# Side-chain changes in a minibinder against a HotDog ACOT-type protein

The target was a HotDog ACOT-type domain-containing protein from Alphaproteobacteria. Its binding site comprised one face of a helix, the neighboring strands and nearby loops.

Target sequence: MTQPPSITTSELILPDQANHYGTLFGGHALRLLASAAFAAAYATTGGAVVMAAVERVDFASPVPVGSLLGLAAHVLEIRHSSMTITVTGTLGAEHVLTARFVMVAVDAEGRPRHIPSPSKKEA

Starting minibinder, 79 residues: SNYGLSSEEFVAEAINNVFMISDANFPSHEAFLANLRATFRVIKRNGSKEAVRTFRDIMVKEFTRLGRKDVLAVVDEVF

Predicted complex (target, then binder):
Amino acid sequence: MTQPPSITTSELILPDQANHYGTLFGGHALRLLASAAFAAAYATTGGAVVMAAVERVDFASPVPVGSLLGLAAHVLEIRHSSMTITVTGTLGAEHVLTARFVMVAVDAEGRPRHIPSPSKKEA
Amino acid sequence: SNYGLSSEEFVAEAINNVFMISDANFPSHEAFLANLRATFRVIKRNGSKEAVRTFRDIMVKEFTRLGRKDVLAVVDEVF
Repeated sequence: MTQPPSITTSELILPDQANHYGTLFGGHALRLLASAAFAAAYATTGGAVVMAAVERVDFASPVPVGSLLGLAAHVLEIRHSSMTITVTGTLGAEHVLTARFVMVAVDAEGRPRHIPSPSKKEA
Repeated sequence: SNYGLSSEEFVAEAINNVFMISDANFPSHEAFLANLRATFRVIKRNGSKEAVRTFRDIMVKEFTRLGRKDVLAVVDEVF
């Protein structure tokens, strides 16, 4: 089994994403984490995915306006039509955000579909 | 069937699912819209007619306010 893809991105935190104390709103933080999860899920499945659950959400430290927030998404587990993805947000070396997402692969009609096996080496 | 939720609860969850999707982390804008289309189709398939109609009206109102003609085209396609 080949290693599932991981996704890393960076987001500049803008004033319209922040409270009056100048730190990122929790709702916007969750949206940023979810976006990385969708990217990882899409890369894994090659197609559309929907979010079935968000769990273990931790906003460990405030994220100031003007910060460059690192986002890293990793697929922890793949099942028949679903996968579990963790996303961590970082400021430098400090882990400031985390969440776990359950994503479901779907077909063009929105029905759960089988997540294809990892590519095998073929001639 | 709304998965056993009231129409209002179903609509609230559907809104959250849509607004968790951002095009910033998809490999292309087309991939983002395709994923959004599939999400809308899940909502349409699983909601009562009343819940789906309410959800559609909210999506039209909000994405009109946001100037997102690209998303509005997907709403029109699905609903």

Nothing was measured in a laboratory: every structure and every outcome was computed. Each candidate was made from, and compared with, the working design, meaning the best one up to that point.

## A38K/R41K

In the binder's second helix, Ala38 grazed target Ala48 and Val106, while Arg41 hydrogen-bonded to the backbone of target Ala108. The A38K/R41K variant was predicted to be a weaker binder than the starting design. It could not be placed reliably on the target, so crowding by Lys38 and loss of the arginine's bond were only possible explanations.

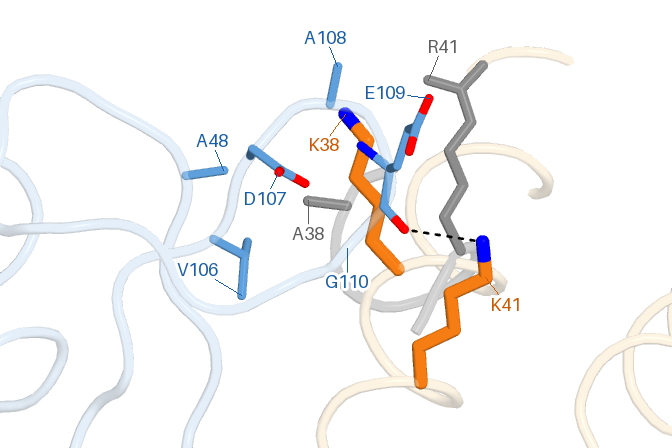
A38K/R41K near target Ala48, Ala108 and Glu109, with old side chains gray, new ones orange and target residues blue. Dashes in these pictures mark polar contacts in a single prediction; the text follows the consensus of the predictions, so the two can differ.

## F19L/F26D

Binder Phe19 brushed target Arg31, and Phe26, in a binder loop, rested against target Tyr42. With F19L/F26D, the binder was predicted to hold the target less firmly. No dependable complex emerged, though aspartate would be a poor substitute for a ring beside tyrosine.

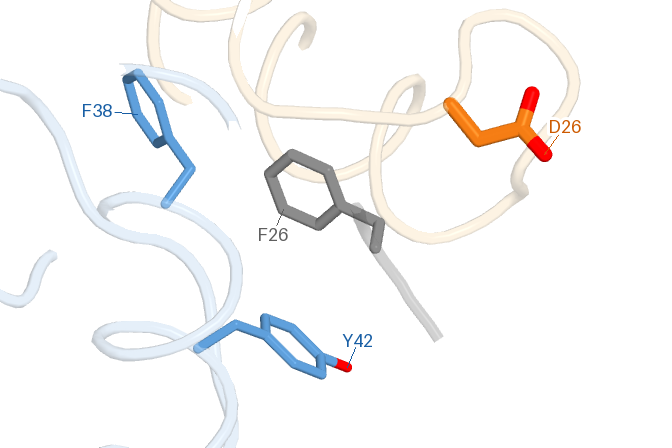
F26D, overlaid on the working design's pose, with target Phe38 and Tyr42.

## N35V/R45K

Binder Asn35 and Arg45 hydrogen-bonded to the target backbone at Val49 and Glu109, respectively. N35V/R45K seemed to hurt predicted binding. The binder's position became uncertain, perhaps in part because a valine side chain cannot form hydrogen bonds.

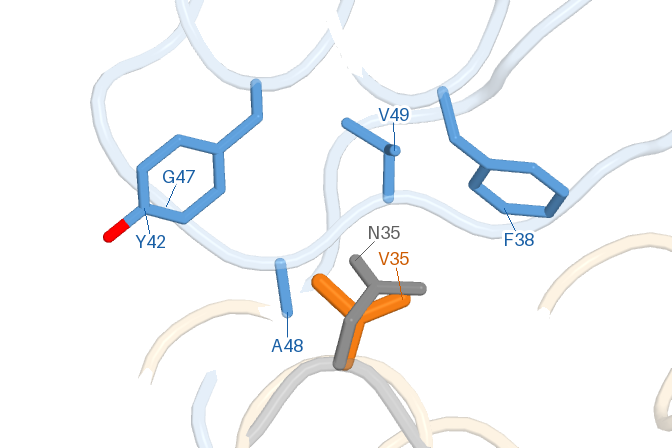
N35V, overlaid on the working design's pose, with target Phe38, Ala48 and Val49.

## P27Y/A31V

Binder Pro27 and Ala31 both lay against target Tyr42. Where P27Y/A31V was made, predicted affinity slipped. The larger side chains may have crowded that tyrosine, but there was no trustworthy structure to confirm it.

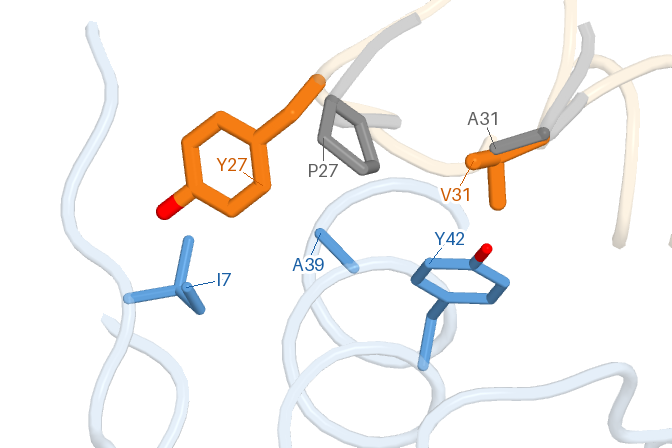
P27Y/A31V, overlaid on the working design's pose, with target Ile7, Ala39 and Tyr42.

## I21K/S22N

In the binder's first helix, Ile21 leaned on target Phe38 and Ser22 just reached target Ser35. The I21K/S22N variant was computed to be a weaker binder than the working design. Its placement was unresolved; putting a charge into a nonpolar contact was a plausible cost.

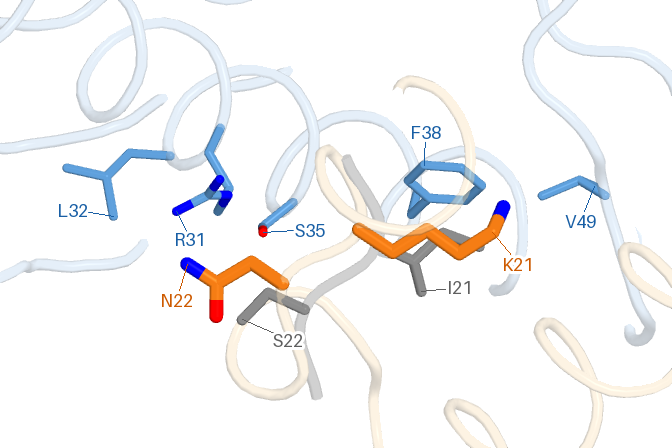
I21K/S22N, overlaid on the working design's pose, with target Ser35 and Phe38.

## F19Y/A38I

Binder Phe19 made only slight contact with target Arg31, as did binder Ala38 with the target loop around Val106. With F19Y/A38I, the modelled binder held the target less firmly. No reliable arrangement was found, and branched isoleucine may have needed more room than the loop allowed.

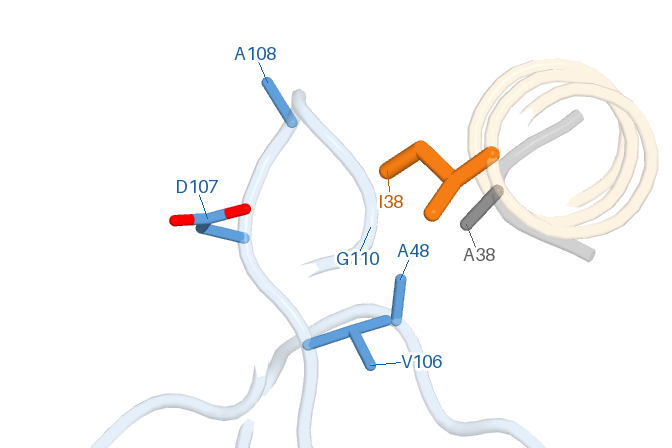
A38I with target Ala48, Val106, Asp107 and Gly110.

## F19Q/V42W

Binder Phe19 skimmed target Arg31, and binder Val42 met only target Gly110. F19Q/V42W seemed to help predicted binding greatly, and this candidate became the working design.

Trp42 spread across target Val50, Val104, Val106, Gly110 and Pro112, while Gln19 settled against target Arg31. Binder Asn17 also gained a hydrogen bond to the backbone of target Met51. The broad indole ring probably covered nonpolar surface beyond valine's reach, although neither change was tested alone.

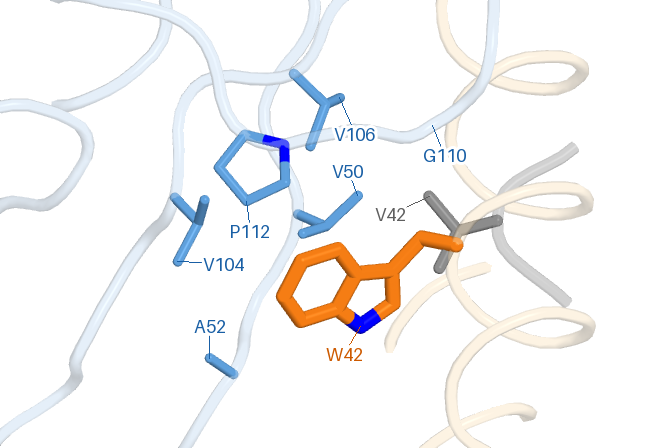
V42W with target Val50, Val104, Val106, Gly110 and Pro112.

## M20Q/A38M

Binder Met20 sat among target Ala34, Phe38, Met51 and Met103, and binder Ala38 still bordered the target loop. Where M20Q/A38M was made, predicted affinity fell sharply. The complex was too uncertain to interpret. A polar amide in a hydrophobic patch, extra bulk beside the loop, or both could have been responsible.

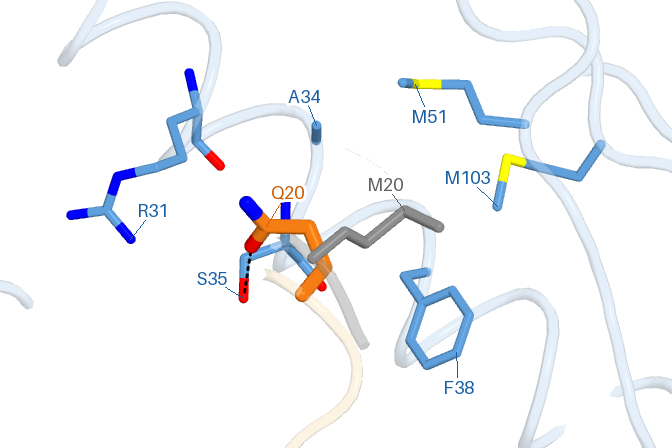
M20Q with target Ala34, Phe38, Met51 and Met103.

## W42L/R45D

Binder Trp42 covered the target's valine-rich patch, while binder Arg45 bonded to the backbone of target Glu109, close to the like charge of target Arg111. The W42L/R45D variant was predicted to be a much weaker binder than the working design. It had no well-defined position. Leucine presumably covered less surface, and aspartate, though complementary to Arg111, could not donate a hydrogen bond as arginine can.

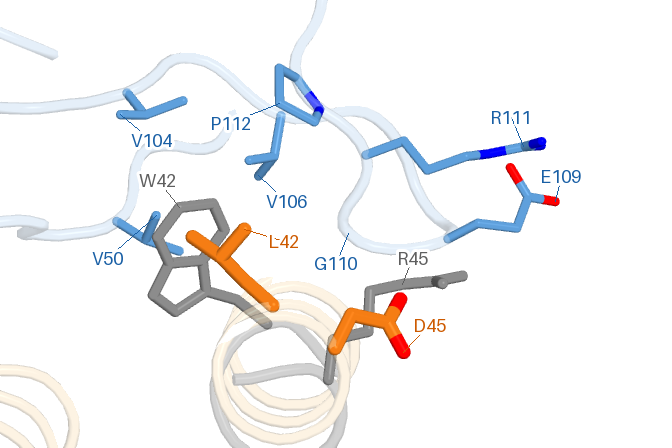
W42L/R45D with target Val50, Val106, Glu109 and Arg111.

## N17D/R41Y

Binder Asn17 hydrogen-bonded to the backbone of target Met51; binder Arg41 did the same at target Ala108 and formed a salt bridge with Glu109. With N17D/R41Y, the binder was expected to hold the target far less firmly. Asp17 scarcely reached Met51, and Tyr41 merely rested against Glu109. The loss of those polar bonds was the likely cause.

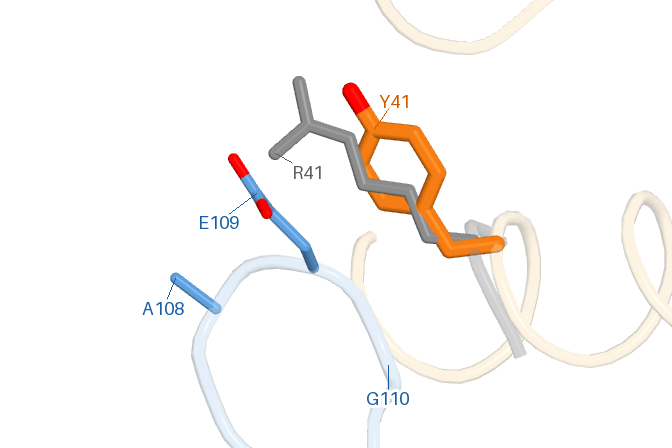
R41Y with target Ala108, Glu109 and Gly110.

## E13D

Binder Glu13, in the first helix, lightly touched target Met51. E13D seemed not to matter for predicted binding and was not kept. The shorter aspartate had no consistent target contact, suggesting that the glutamate had contributed little.

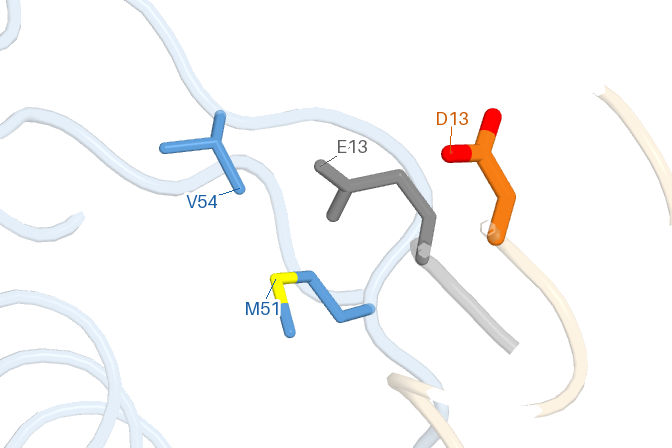
E13D with target Met51 and Val54.

## E13V

The same binder Glu13, at the fringe of target Met51, was next replaced by valine. Where E13V was made, predicted affinity climbed, and the change was carried forward. Val13 only grazed target Met51 and Ala52, but binder Tyr3 came to lie against Ala52. A nonpolar side chain probably suited this hydrophobic strand better than either acid.

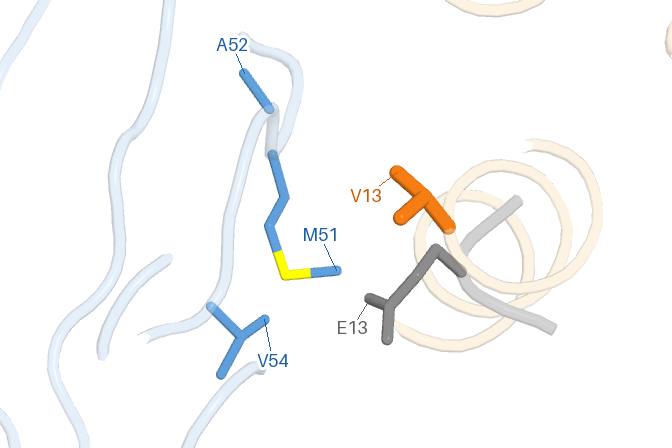
E13V with target Met51, Ala52 and Val54.

## N16L/M20A

Binder Asn16 hardly reached target Met51, while Met20, a helical turn away, occupied the patch around target Ala34 and Phe38. The N16L/M20A variant was predicted to be a stronger binder and became the working design.

Leu16 contacted target Leu30, Arg31, Ala34 and Met51, Ala20 stayed against Ala34 and Phe38, and binder Asp23 gained a hydrogen bond to target Ser35. Leucine may have taken over the hydrophobic role while alanine made room, but their effects were not separated.

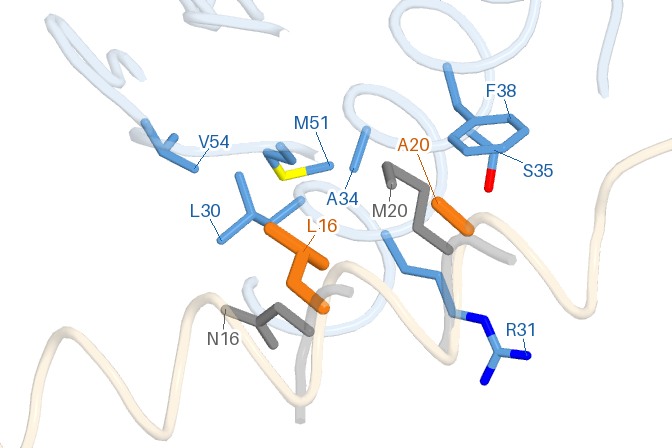
N16L/M20A with target Leu30, Arg31, Ala34, Phe38 and Met51.

## D23Q/F26E

Binder Asp23 formed a salt bridge with target Arg31 besides its bond to Ser35, and binder Phe26 nestled against target Phe38 and Tyr42. With D23Q/F26E, the modelled binder held the target much less firmly. Gln23 still touched Arg31 but made neither bond, and Glu26 found no lasting partner. Both the charge pair and the aromatic cluster may have mattered.

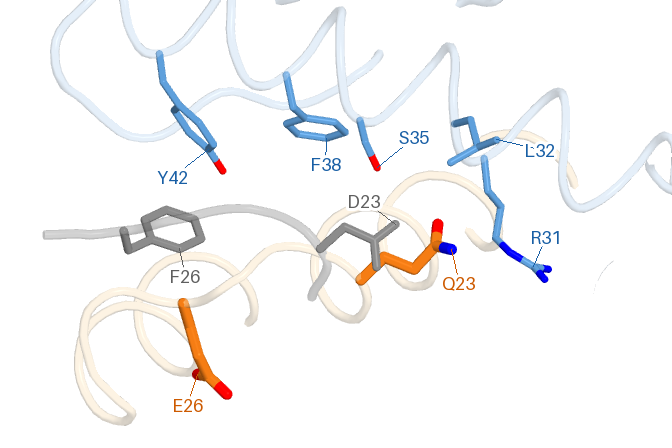
D23Q/F26E with target Arg31, Ser35, Phe38 and Tyr42.

## A38Y/R41G

Binder Ala38 skirted the target loop that binder Arg41 held through Ala108 and Glu109. A38Y/R41G seemed to hurt predicted binding badly. Tyr38 pressed against target Ala48, Val106, Asp107 and Ala108, but Gly41 made neither the hydrogen bond nor the salt bridge. The added contact apparently could not compensate, and glycine may also have loosened the helix.

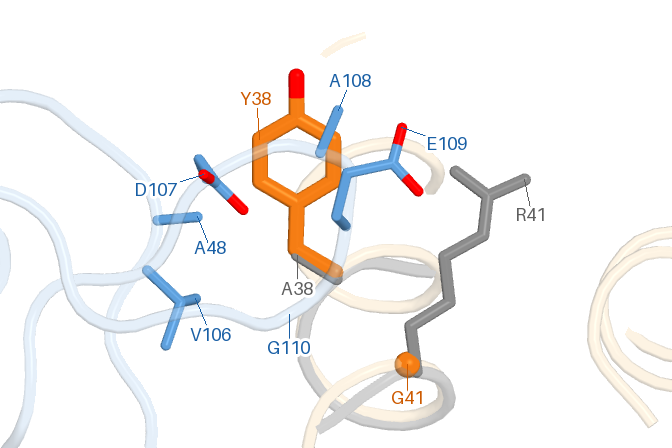
A38Y/R41G with target Ala48, Val106, Ala108 and Glu109.

## V13F/N35V

Binder Val13 now rested on target Met51, and binder Asn35 lay by target Phe38 and Ala48 while bonding to the Val49 backbone. Where V13F/N35V was made, computed affinity slipped. Phe13 extended to target Ala52 and Ala53, but binder Tyr3 lost its hold on target Ala52 and Val102. Val35 touched target Phe38 and Tyr42 without the backbone bond, a probable part of the cost.

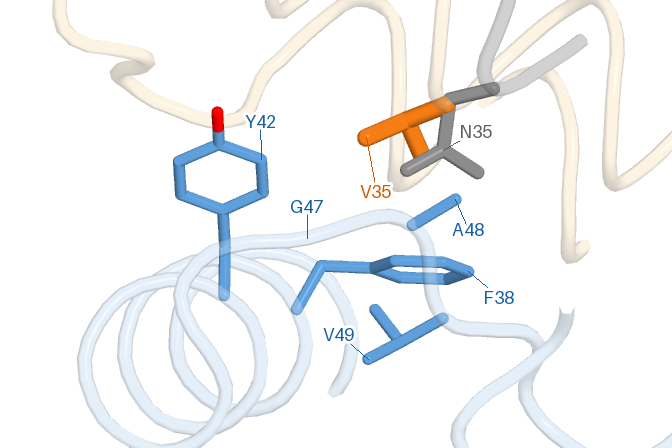
N35V with target Phe38, Tyr42, Ala48 and Val49.

## P27Y/T39W

Binder Pro27 contacted target Tyr42, and binder Thr39 contacted target Val50. The P27Y/T39W variant was predicted to be a far weaker binder than the working design. Tyr27 only brushed Tyr42, while Trp39 reached target Met51, whose backbone bond to binder Asn17 disappeared. Tryptophan may have disrupted that bond, and removing proline may have relaxed the binder's loop.

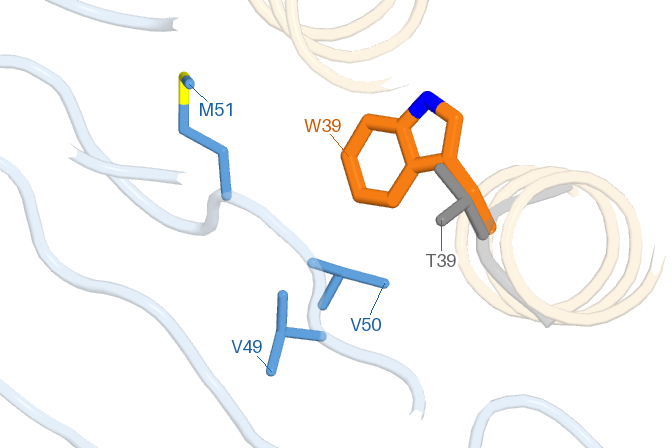
T39W with target Val49, Val50 and Met51.

## N2K/N35Q

Binder Asn2 had no regular target contact, whereas binder Asn35 bonded to the backbone of target Val49. With N2K/N35Q, the binder was predicted to hold the target about as firmly, and the working design stayed unchanged. Lys2 likewise found no partner. Gln35 kept the bond and the contacts with target Phe38 and Ala48, suggesting that either amide could serve.

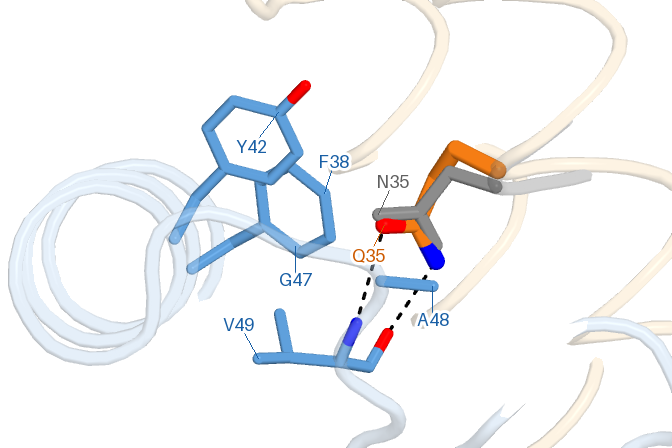
N35Q with target Phe38, Ala48 and Val49.

## V13F/N35E

This candidate again replaced binder Val13, beside target Met51, and binder Asn35, bonded to target Val49. V13F/N35E seemed to hurt predicted binding severely.

Phe13 lay along target Met51 to Val54, and Glu35 retained a modelled backbone bond, so these contacts did not explain the loss. Because V13F/N35V had cost less, partial burial of the glutamate's charge was a plausible penalty.

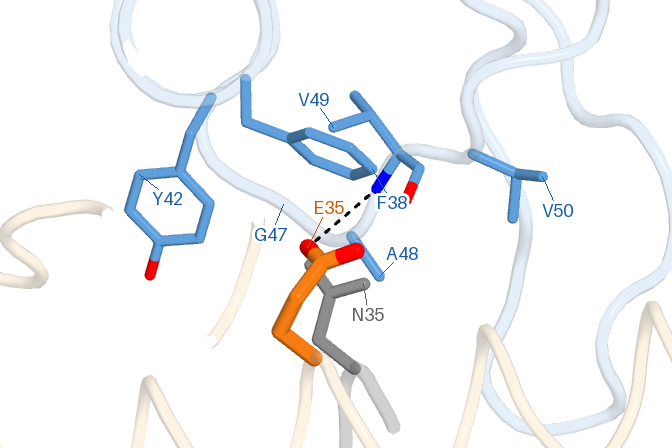
N35E with target Phe38, Ala48 and Val49.

## The final design

The best design overall carried E13V/N16L/F19Q/M20A/V42W. It was predicted to bind far better than the start, with a confidently modelled interface.

Final sequence: SNYGLSSEEFVAVAILNVQAISDANFPSHEAFLANLRATFRWIKRNGSKEAVRTFRDIMVKEFTRLGRKDVLAVVDEVF

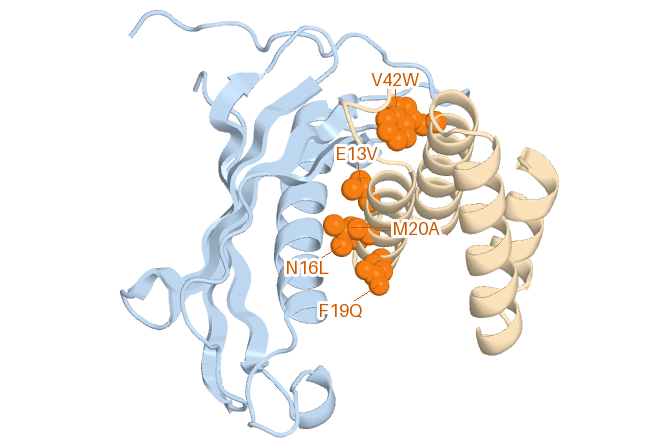
The final complex, with the target pale blue, the binder pale orange and side chains that differ from the start as orange spheres.

## What this target wants from a binder

The predictions favored nonpolar coverage of the target's helix and strands. On the binder, this meant valine at 13, leucine at 16 paired with alanine at 20, and tryptophan at 42, which finally lay over target Val50, Ala52 and Gly110. Binder Ile21, Phe26 and Pro27 covered target Phe38 and Tyr42, and Gln19 lay against target Arg31.

They also favored keeping the binder's polar anchors: Asn17 and an amide at 35 for the target's strand backbone, Asp23 for target Arg31 and Ser35, and arginines at 41 and 45 for the target loop around Glu109.

Predicted binding suffered in candidates with charge at binder positions 21, 26 or 35, a polar residue at 20, or more bulk at 27, 38 or 39. Each of those changes came paired with another, so they are patterns to avoid rather than isolated causes.